Editing a minibinder against a bacterial histone acetyltransferase

The target is a histone acetyltransferase from Gammaproteobacteria.

Target sequence: MIQGVESLPLRYSPILPSEAETQFSVIKEALYSHVEAVFGWDDEFQRQRINNDYQPDWFYWIHDQGERIGLVCYKPYQQAYHVHLLIVFPQYQNQKLRYRVMRDIQDLAIKEERETITLSSFRRNQQAIAFYQRLGYQIADDSEADFVSLALRVTK

Starting binder sequence: MTREEAVKKVLAEEGIEDFKIVPRTGMEFVNDDGRIMVILAVKVRLKDGSIVYRYVKFPYSELN

This is the structural model for those sequences.
Amino acid sequence: MIQGVESLPLRYSPILPSEAETQFSVIKEALYSHVEAVFGWDDEFQRQRINNDYQPDWFYWIHDQGERIGLVCYKPYQQAYHVHLLIVFPQYQNQKLRYRVMRDIQDLAIKEERETITLSSFRRNQQAIAFYQRLGYQIADDSEADFVSLALRVTK
Amino acid sequence: MTREEAVKKVLAEEGIEDFKIVPRTGMEFVNDDGRIMVILAVKVRLKDGSIVYRYVKFPYSELN
Repeated sequence: MIQGVESLPLRYSPILPSEAETQFSVIKEALYSHVEAVFGWDDEFQRQRINNDYQPDWFYWIHDQGERIGLVCYKPYQQAYHVHLLIVFPQYQNQKLRYRVMRDIQDLAIKEERETITLSSFRRNQQAIAFYQRLGYQIADDSEADFVSLALRVTK
Repeated sequence: MTREEAVKKVLAEEGIEDFKIVPRTGMEFVNDDGRIMVILAVKVRLKDGSIVYRYVKFPYSELN
């Protein structure tokens, strides 16, 4: 029963500078197939864009009962949080961990009086899109060839 | 438009006409306005003959 795992809160820790190579490897493993299909993959370019266009304090390791189970990247902007990455390692998938992370972000957004959570997904990643739709996210923009934008209003 | 046409448009504003997109580069990024942008690397030959590498950004909505 997966619900027993959900009884304890997840913990989030910053990425240490000494962990930059581990961080990159984790991101590459999660994104490679999609980015290769749409753009191609060049390690140096990918390292540089992550270092240059993302702030370090947007990234967190996700821990469940002392085990590192994934990586999340989200940033504040305007009246929203934007989720850039949600990665749960393969051996921890299908345990509702992605759901729990997204609930934690929603709770944080409500606490900070933000109105929405936004994200974009590769169109080819239909499993991710279906996951977010089951959580109540709605398609905000489906006009792009390679990307679907989704949003959830967190205030009533 | 194509990626080459979008890059040409951006670089033309700086008077740059001699460039080549670096193969296998590119990624999306959502900016502070919530727009999906494309970022890619470009090799530029300046008028004095020097070669520089630039990151070029433009809205993804400009691609077909």

Every structure here, and every verdict on whether binding rises, falls or holds, is computed rather than measured.

The starting binder is our first reference, and the first edit is D32I. In a binder loop, D32 forms a salt bridge with the target's K75 and a backbone hydrogen bond to its Q78. Predicted affinity decreases sharply, and D32 stays. The variant cannot be placed reliably on the target; a hydrophobic side chain probably suits this polar spot poorly.

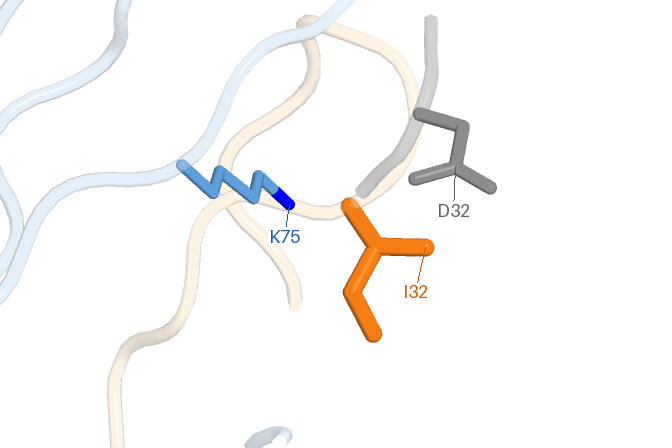
D32I laid onto the reference pose near target K75, with the old side chain in gray, the new one in orange and target residues in blue. Throughout, dashed lines are the polar contacts of just the one model drawn; a bond that most other predictions lack is treated as absent in the text.

Y55F removes a hydroxyl from the binder's fourth strand, where Y55 rests against F45 and Q48 of a target helix. The modelled interface improves greatly, and this variant becomes the reference. F55 keeps both contacts and adds the target's R49. A plain aromatic ring may settle more easily against this helix, having no polar group to accommodate.

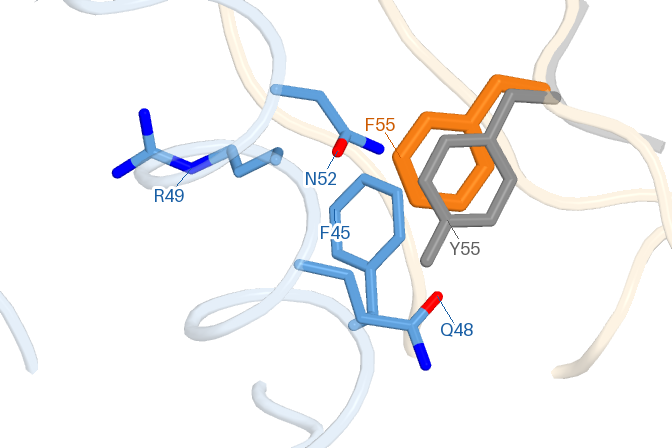
Y55F with target F45, Q48, R49 and N52.

Y60R replaces a loop tyrosine that lies against the target's E144, D146 and F147 and hydrogen bonds to D146. The edit is expected to hurt and is dropped. R60 still touches E144 and F147 and finds a hydrogen bond to the target's S149, but it loses D146, while binder F55 loses target R49. Positive charge looks attractive beside an acidic loop, yet the shape and hydrogen bonding of tyrosine apparently count for more.

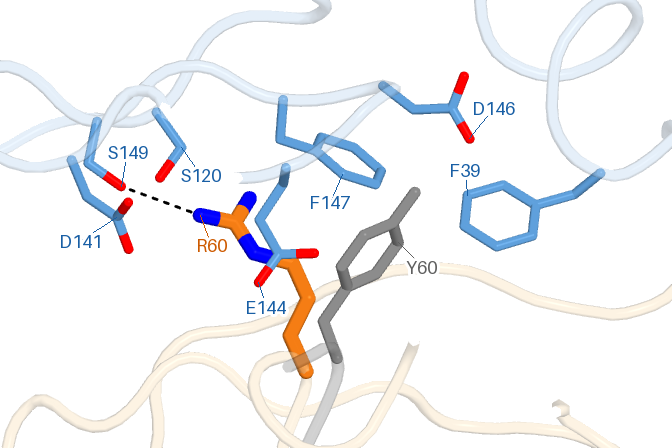
Y60R with target residues including E144, D146, F147 and S149.

Now consider R24A+M27W+G34M. The binder's loop residue R24 makes a salt bridge with target E36 and contacts G40 and the W41 backbone. M27, in the second strand, touches target V35 and R49, and G34, in the third, only grazes target Y77. Together the edits are predicted to diminish binding severely, so none is kept. No dependable bound arrangement emerges. Lost polar contacts or added bulk could be responsible, but we cannot single out one edit.

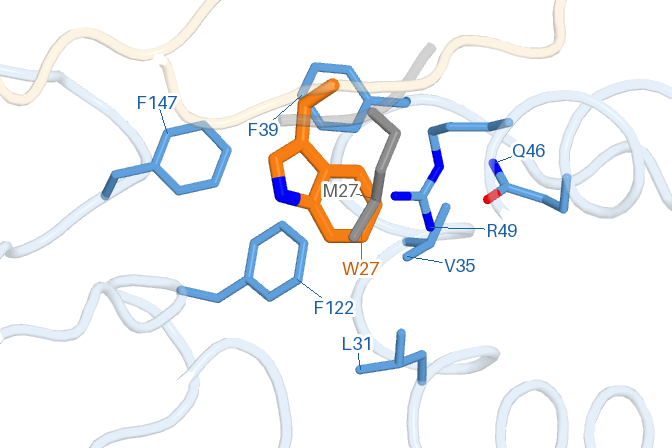
M27W with target residues including L31, V35, F39, R49 and F122.

G26A adds a methyl group to a binder loop position whose backbone hydrogen bonds to the target's Q46. The modelled interface deteriorates, and the reference stands. A26 touches target F39, but the bond to Q46 disappears, as do those from binder R3 to target V38 and binder D32 to target Q78. The loop may need glycine's small size or its freedom of backbone conformation.

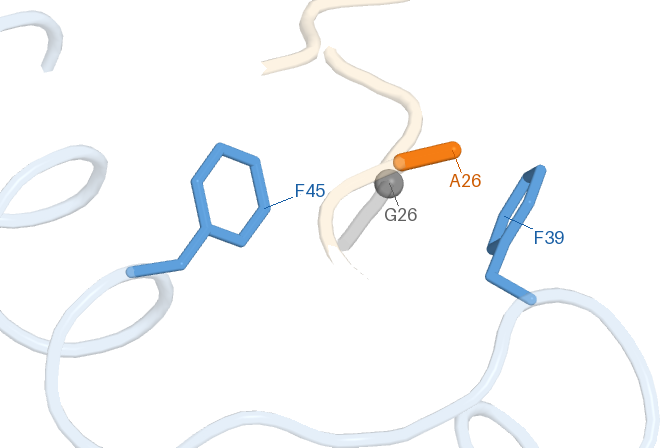
G26A with target F39 and F45.

D33E lengthens an acidic loop residue that only brushes the target's Y77 and Q78. Predicted affinity increases, and E33 joins the reference. It brushes the same residues just as lightly, so the contacts do not explain the gain.

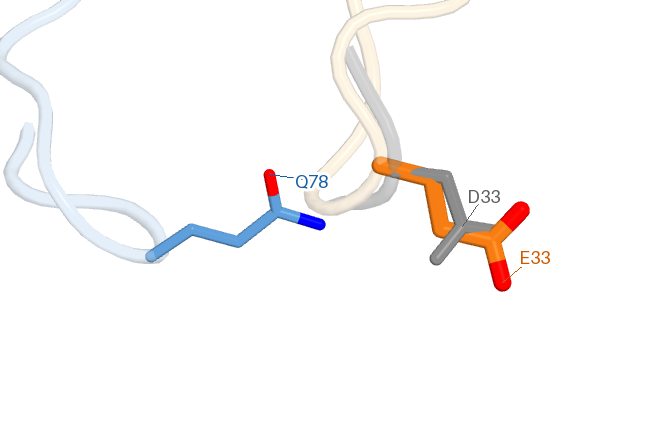
D33E with target Q78.

F55K puts a flexible, charged side chain in place of the ring that covers the target's F45, Q48 and R49. This is expected to hurt badly, and F55 is retained. K55 forms a salt bridge with target D53 but gives up the ring's packing, and binder F29 loses touch with target D53 and H84. An ion pair seems a poor exchange for nonpolar contact along this helix.

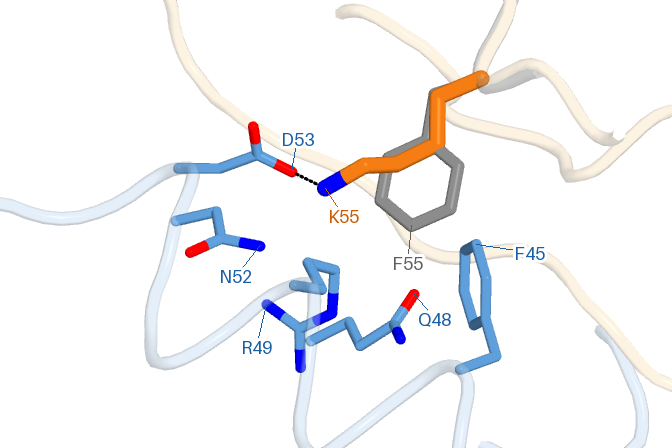
F55K with target F45, Q48, R49, N52 and D53.

F29W enlarges a ring in the binder's second strand that sits among the target's D53, Y54, W58 and H84. Predicted affinity decreases, so the edit is set aside. W29 has the same neighbours, and binder E28 even gains a hydrogen bond to target S120. The contacts offer no explanation, although the larger ring may fit less comfortably.

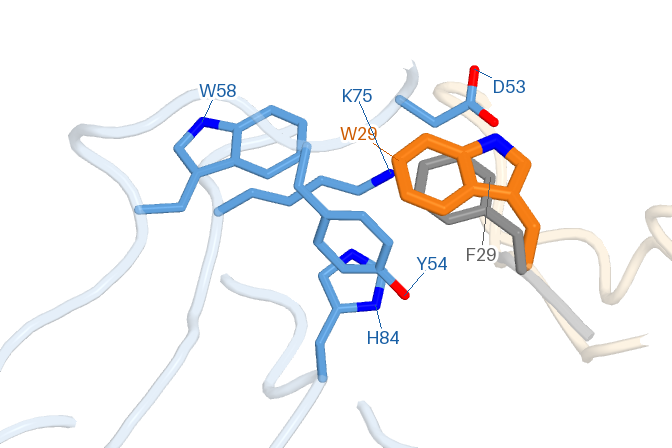
F29W with target D53, Y54, W58, K75 and H84.

In the binder's first helix, R3P removes an arginine that leans on the target's F39 and hydrogen bonds to the backbone of its V38. Predicted binding is essentially unchanged, and the reference keeps R3. P3 makes no lasting contact with the target, which suggests that the arginine's contacts contribute little.

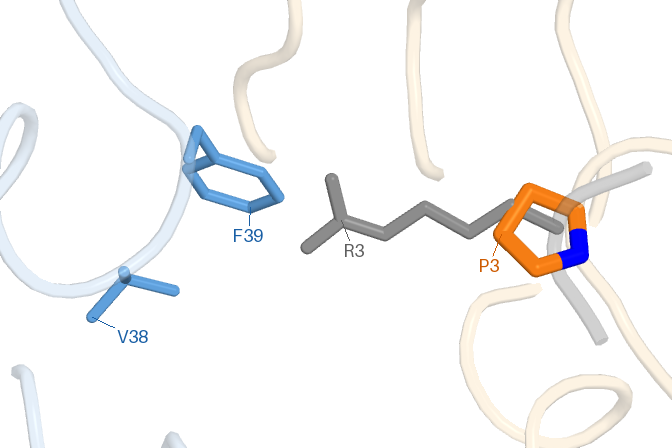
R3P with target V38 and F39.

R3W+V30L+N64H changes that same arginine and two other binder positions. V30, in the second strand, touches target H82 and makes a backbone hydrogen bond to target K75, while the terminal N64 hydrogen bonds to target E144. The modelled interface deteriorates markedly, and all three edits are discarded. W3 keeps only F39, L30 adds target Y77 to the valine's contacts, and H64 has no stable partner. Meanwhile the unedited binder F29 loses target D53, Y54 and H84. That disturbance may explain the result, though we cannot tell which edit causes it.

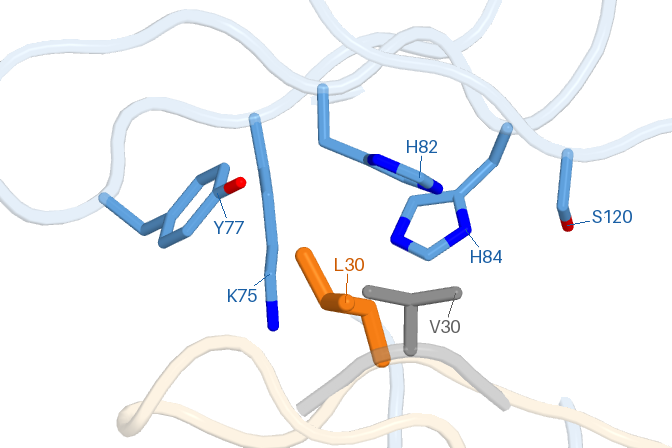
V30L with target K75, Y77, H82, H84 and S120.

Next comes R24K+I39T+A41Q. Binder R24 engages the target's E36, G40 and W41, while I39 and A41, in the binder's third strand, both rest on target F45. The combination is predicted to boost binding and becomes the reference. K24 lacks the salt bridge to E36, but it stays against G40 and pairs its backbone with those of target W41 and D42. T39 and Q41 both still touch F45, and binder T25 loses its contact with D42. Backbone pairing may matter more here than the salt bridge, but the credit belongs to the set.

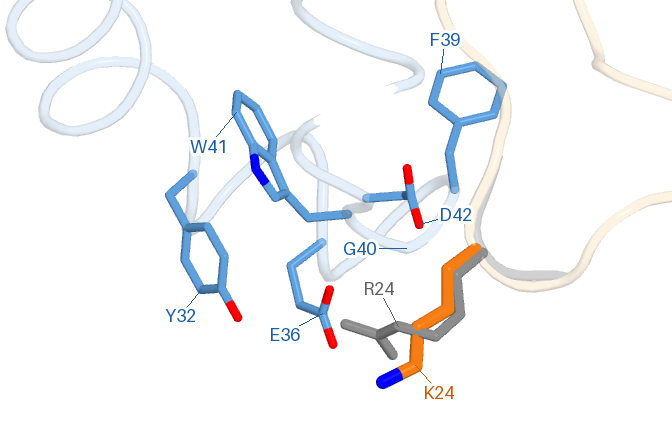
R24K with target residues including E36, G40, W41 and D42.

E28A+I36L+L40Y alters the binder's second and third strands. E28 and I36 both lie against the target's F147, and L40 hardly reaches its F45. The modelled interface improves, and the reference takes on all three edits. A28 and L36 keep F147, while Y40 only skims target F39 and F45. Elsewhere, binder M27 gains target F39 and F122, and binder N31 gains a backbone hydrogen bond to target K75, although binder R3, G26 and D32 lose hydrogen bonds. A small shift toward better hydrophobic packing is a plausible reason, with no edit isolated as its source.

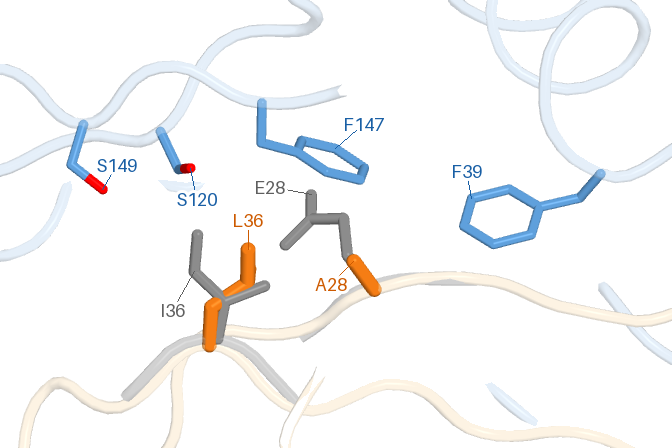
I36L and E28A with target F39, S120, F147 and S149.

In M27S+V30K+Q41R, the methionine being replaced now touches the target's V35, F39, F45, R49 and F122. Binder V30 contacts target K75 and H82, and binder Q41 sits on target F45. Predicted affinity decreases, leaving the reference as it is. K30 and R41 preserve their predecessors' contacts, but S27 reaches only F45 and R49. Among other shifts, binder N31 loses its bond to K75. Serine probably leaves a hydrophobic patch underfilled, though the added positive charges may contribute too.

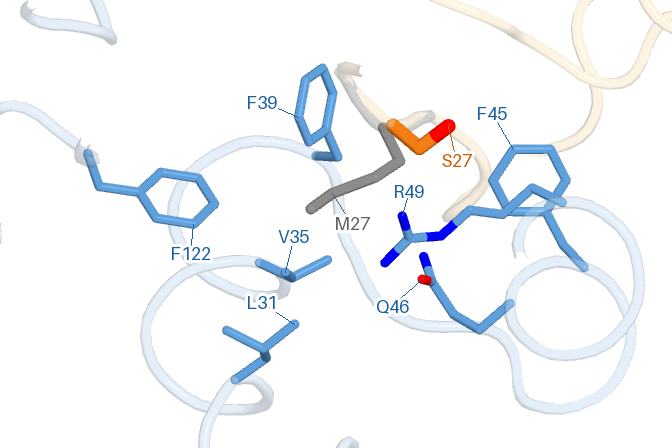
M27S with target residues including V35, F39, F45, R49 and F122.

M27W, this time alone, puts a large ring among the same target neighbours of the methionine. The edit is predicted to diminish binding, and M27 remains. W27 holds V35, F45 and R49, adds target L31 and hydrogen bonds to target Y54, but it loses F39 and F122. A flexible methionine likely follows this surface better than a rigid ring does.

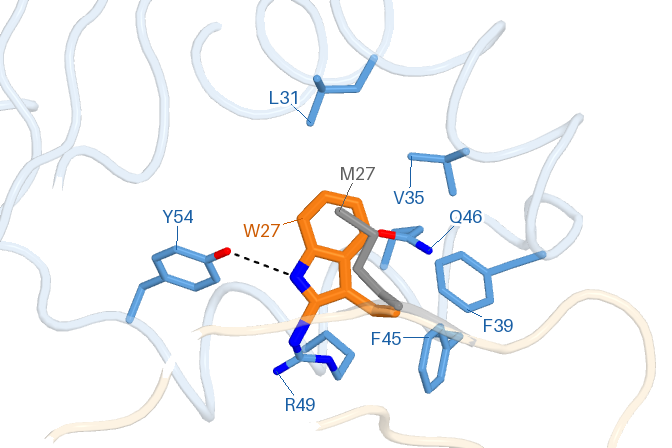
M27W with target residues including L31, V35, F39, F45, R49 and Y54.

G26P+D32L+F55A edits two binder loops and the fourth strand. G26 now has only glancing contact with the target's V35, F39, F45 and Q46, as does D32 with its K75, Y77 and Q78. F55 lies against target F45, Q48 and N52. Predicted affinity decreases steeply, and the variant is rejected. It has no trustworthy pose from which to read contacts. Each position has already responded poorly to a different single edit, so any or all could be involved.

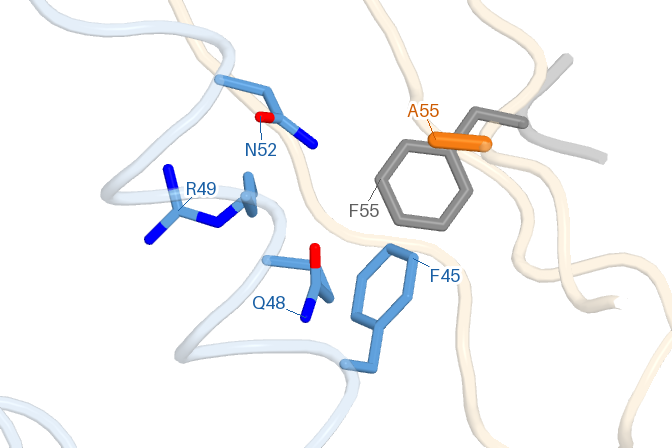
F55A with target F45, Q48, R49 and N52.

G26I places a branched side chain at that glycine, which lightly borders target V35, F39, F45 and Q46. It is expected to hurt a great deal and is not adopted. I26 touches F39, but binder K24 loses its backbone pairing with target W41 and D42, and binder M27 loses target F122. With alanine costly and isoleucine very costly, bulk here seems to push the neighbouring binder residues out of place.

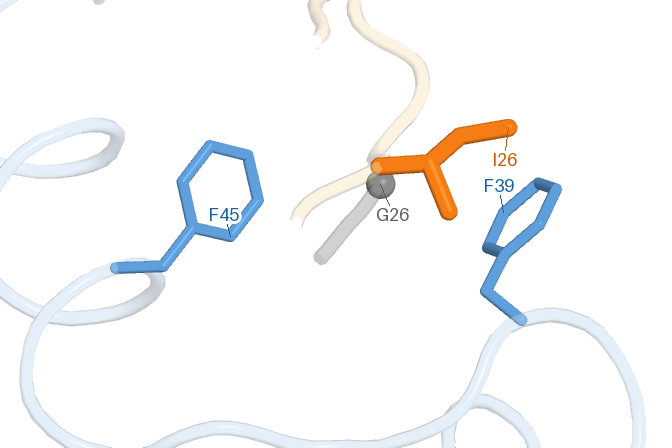
G26I with target F39 and F45.

The best design overall carries R24K+E28A+D33E+I36L+I39T+L40Y+A41Q+Y55F. Its complex is modelled with confidence, and its predicted binding is far better than that of the starting binder.

Final binder sequence: MTREEAVKKVLAEEGIEDFKIVPKTGMAFVNDEGRLMVTYQVKVRLKDGSIVYRFVKFPYSELN

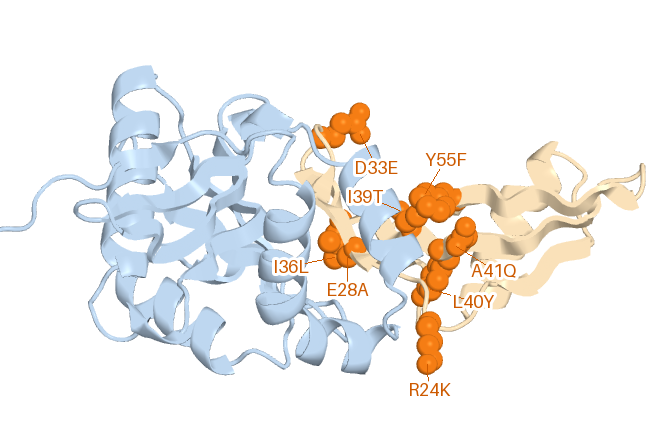
The whole final complex, with the target in pale blue, the binder in pale orange and the side chains that differ from the start as orange spheres.

Against this target, the predictions favor nonpolar side chains of well-matched size at the heart of the interface. Binder position 27 suits a flexible methionine against target V35, F39, F45 and F122. Position 29 prefers phenylalanine to tryptophan beside target Y54, W58 and H84. Position 55 prefers phenylalanine to tyrosine or lysine on the target helix bearing F45 and Q48. Around target F147, the predictions favor the binder's Y60, with its hydrogen bond to target D146, and accept A28 and L36, which arrive as part of a group.

Polar contacts frame this packing. The binder's K24 pairs with the backbone of target W41 and D42, its V30 and N31 backbones bond to target K75, and its K57, never varied, forms a salt bridge with target D53. The predictions also favor glycine at binder position 26, aspartate at 32 and glutamate at 33, while position 3 appears to matter little. They argue against bulk at 26, tryptophan at 27 or 29, a hydrophobic residue at 32, and trading the ring at 55 or 60 for a positive charge.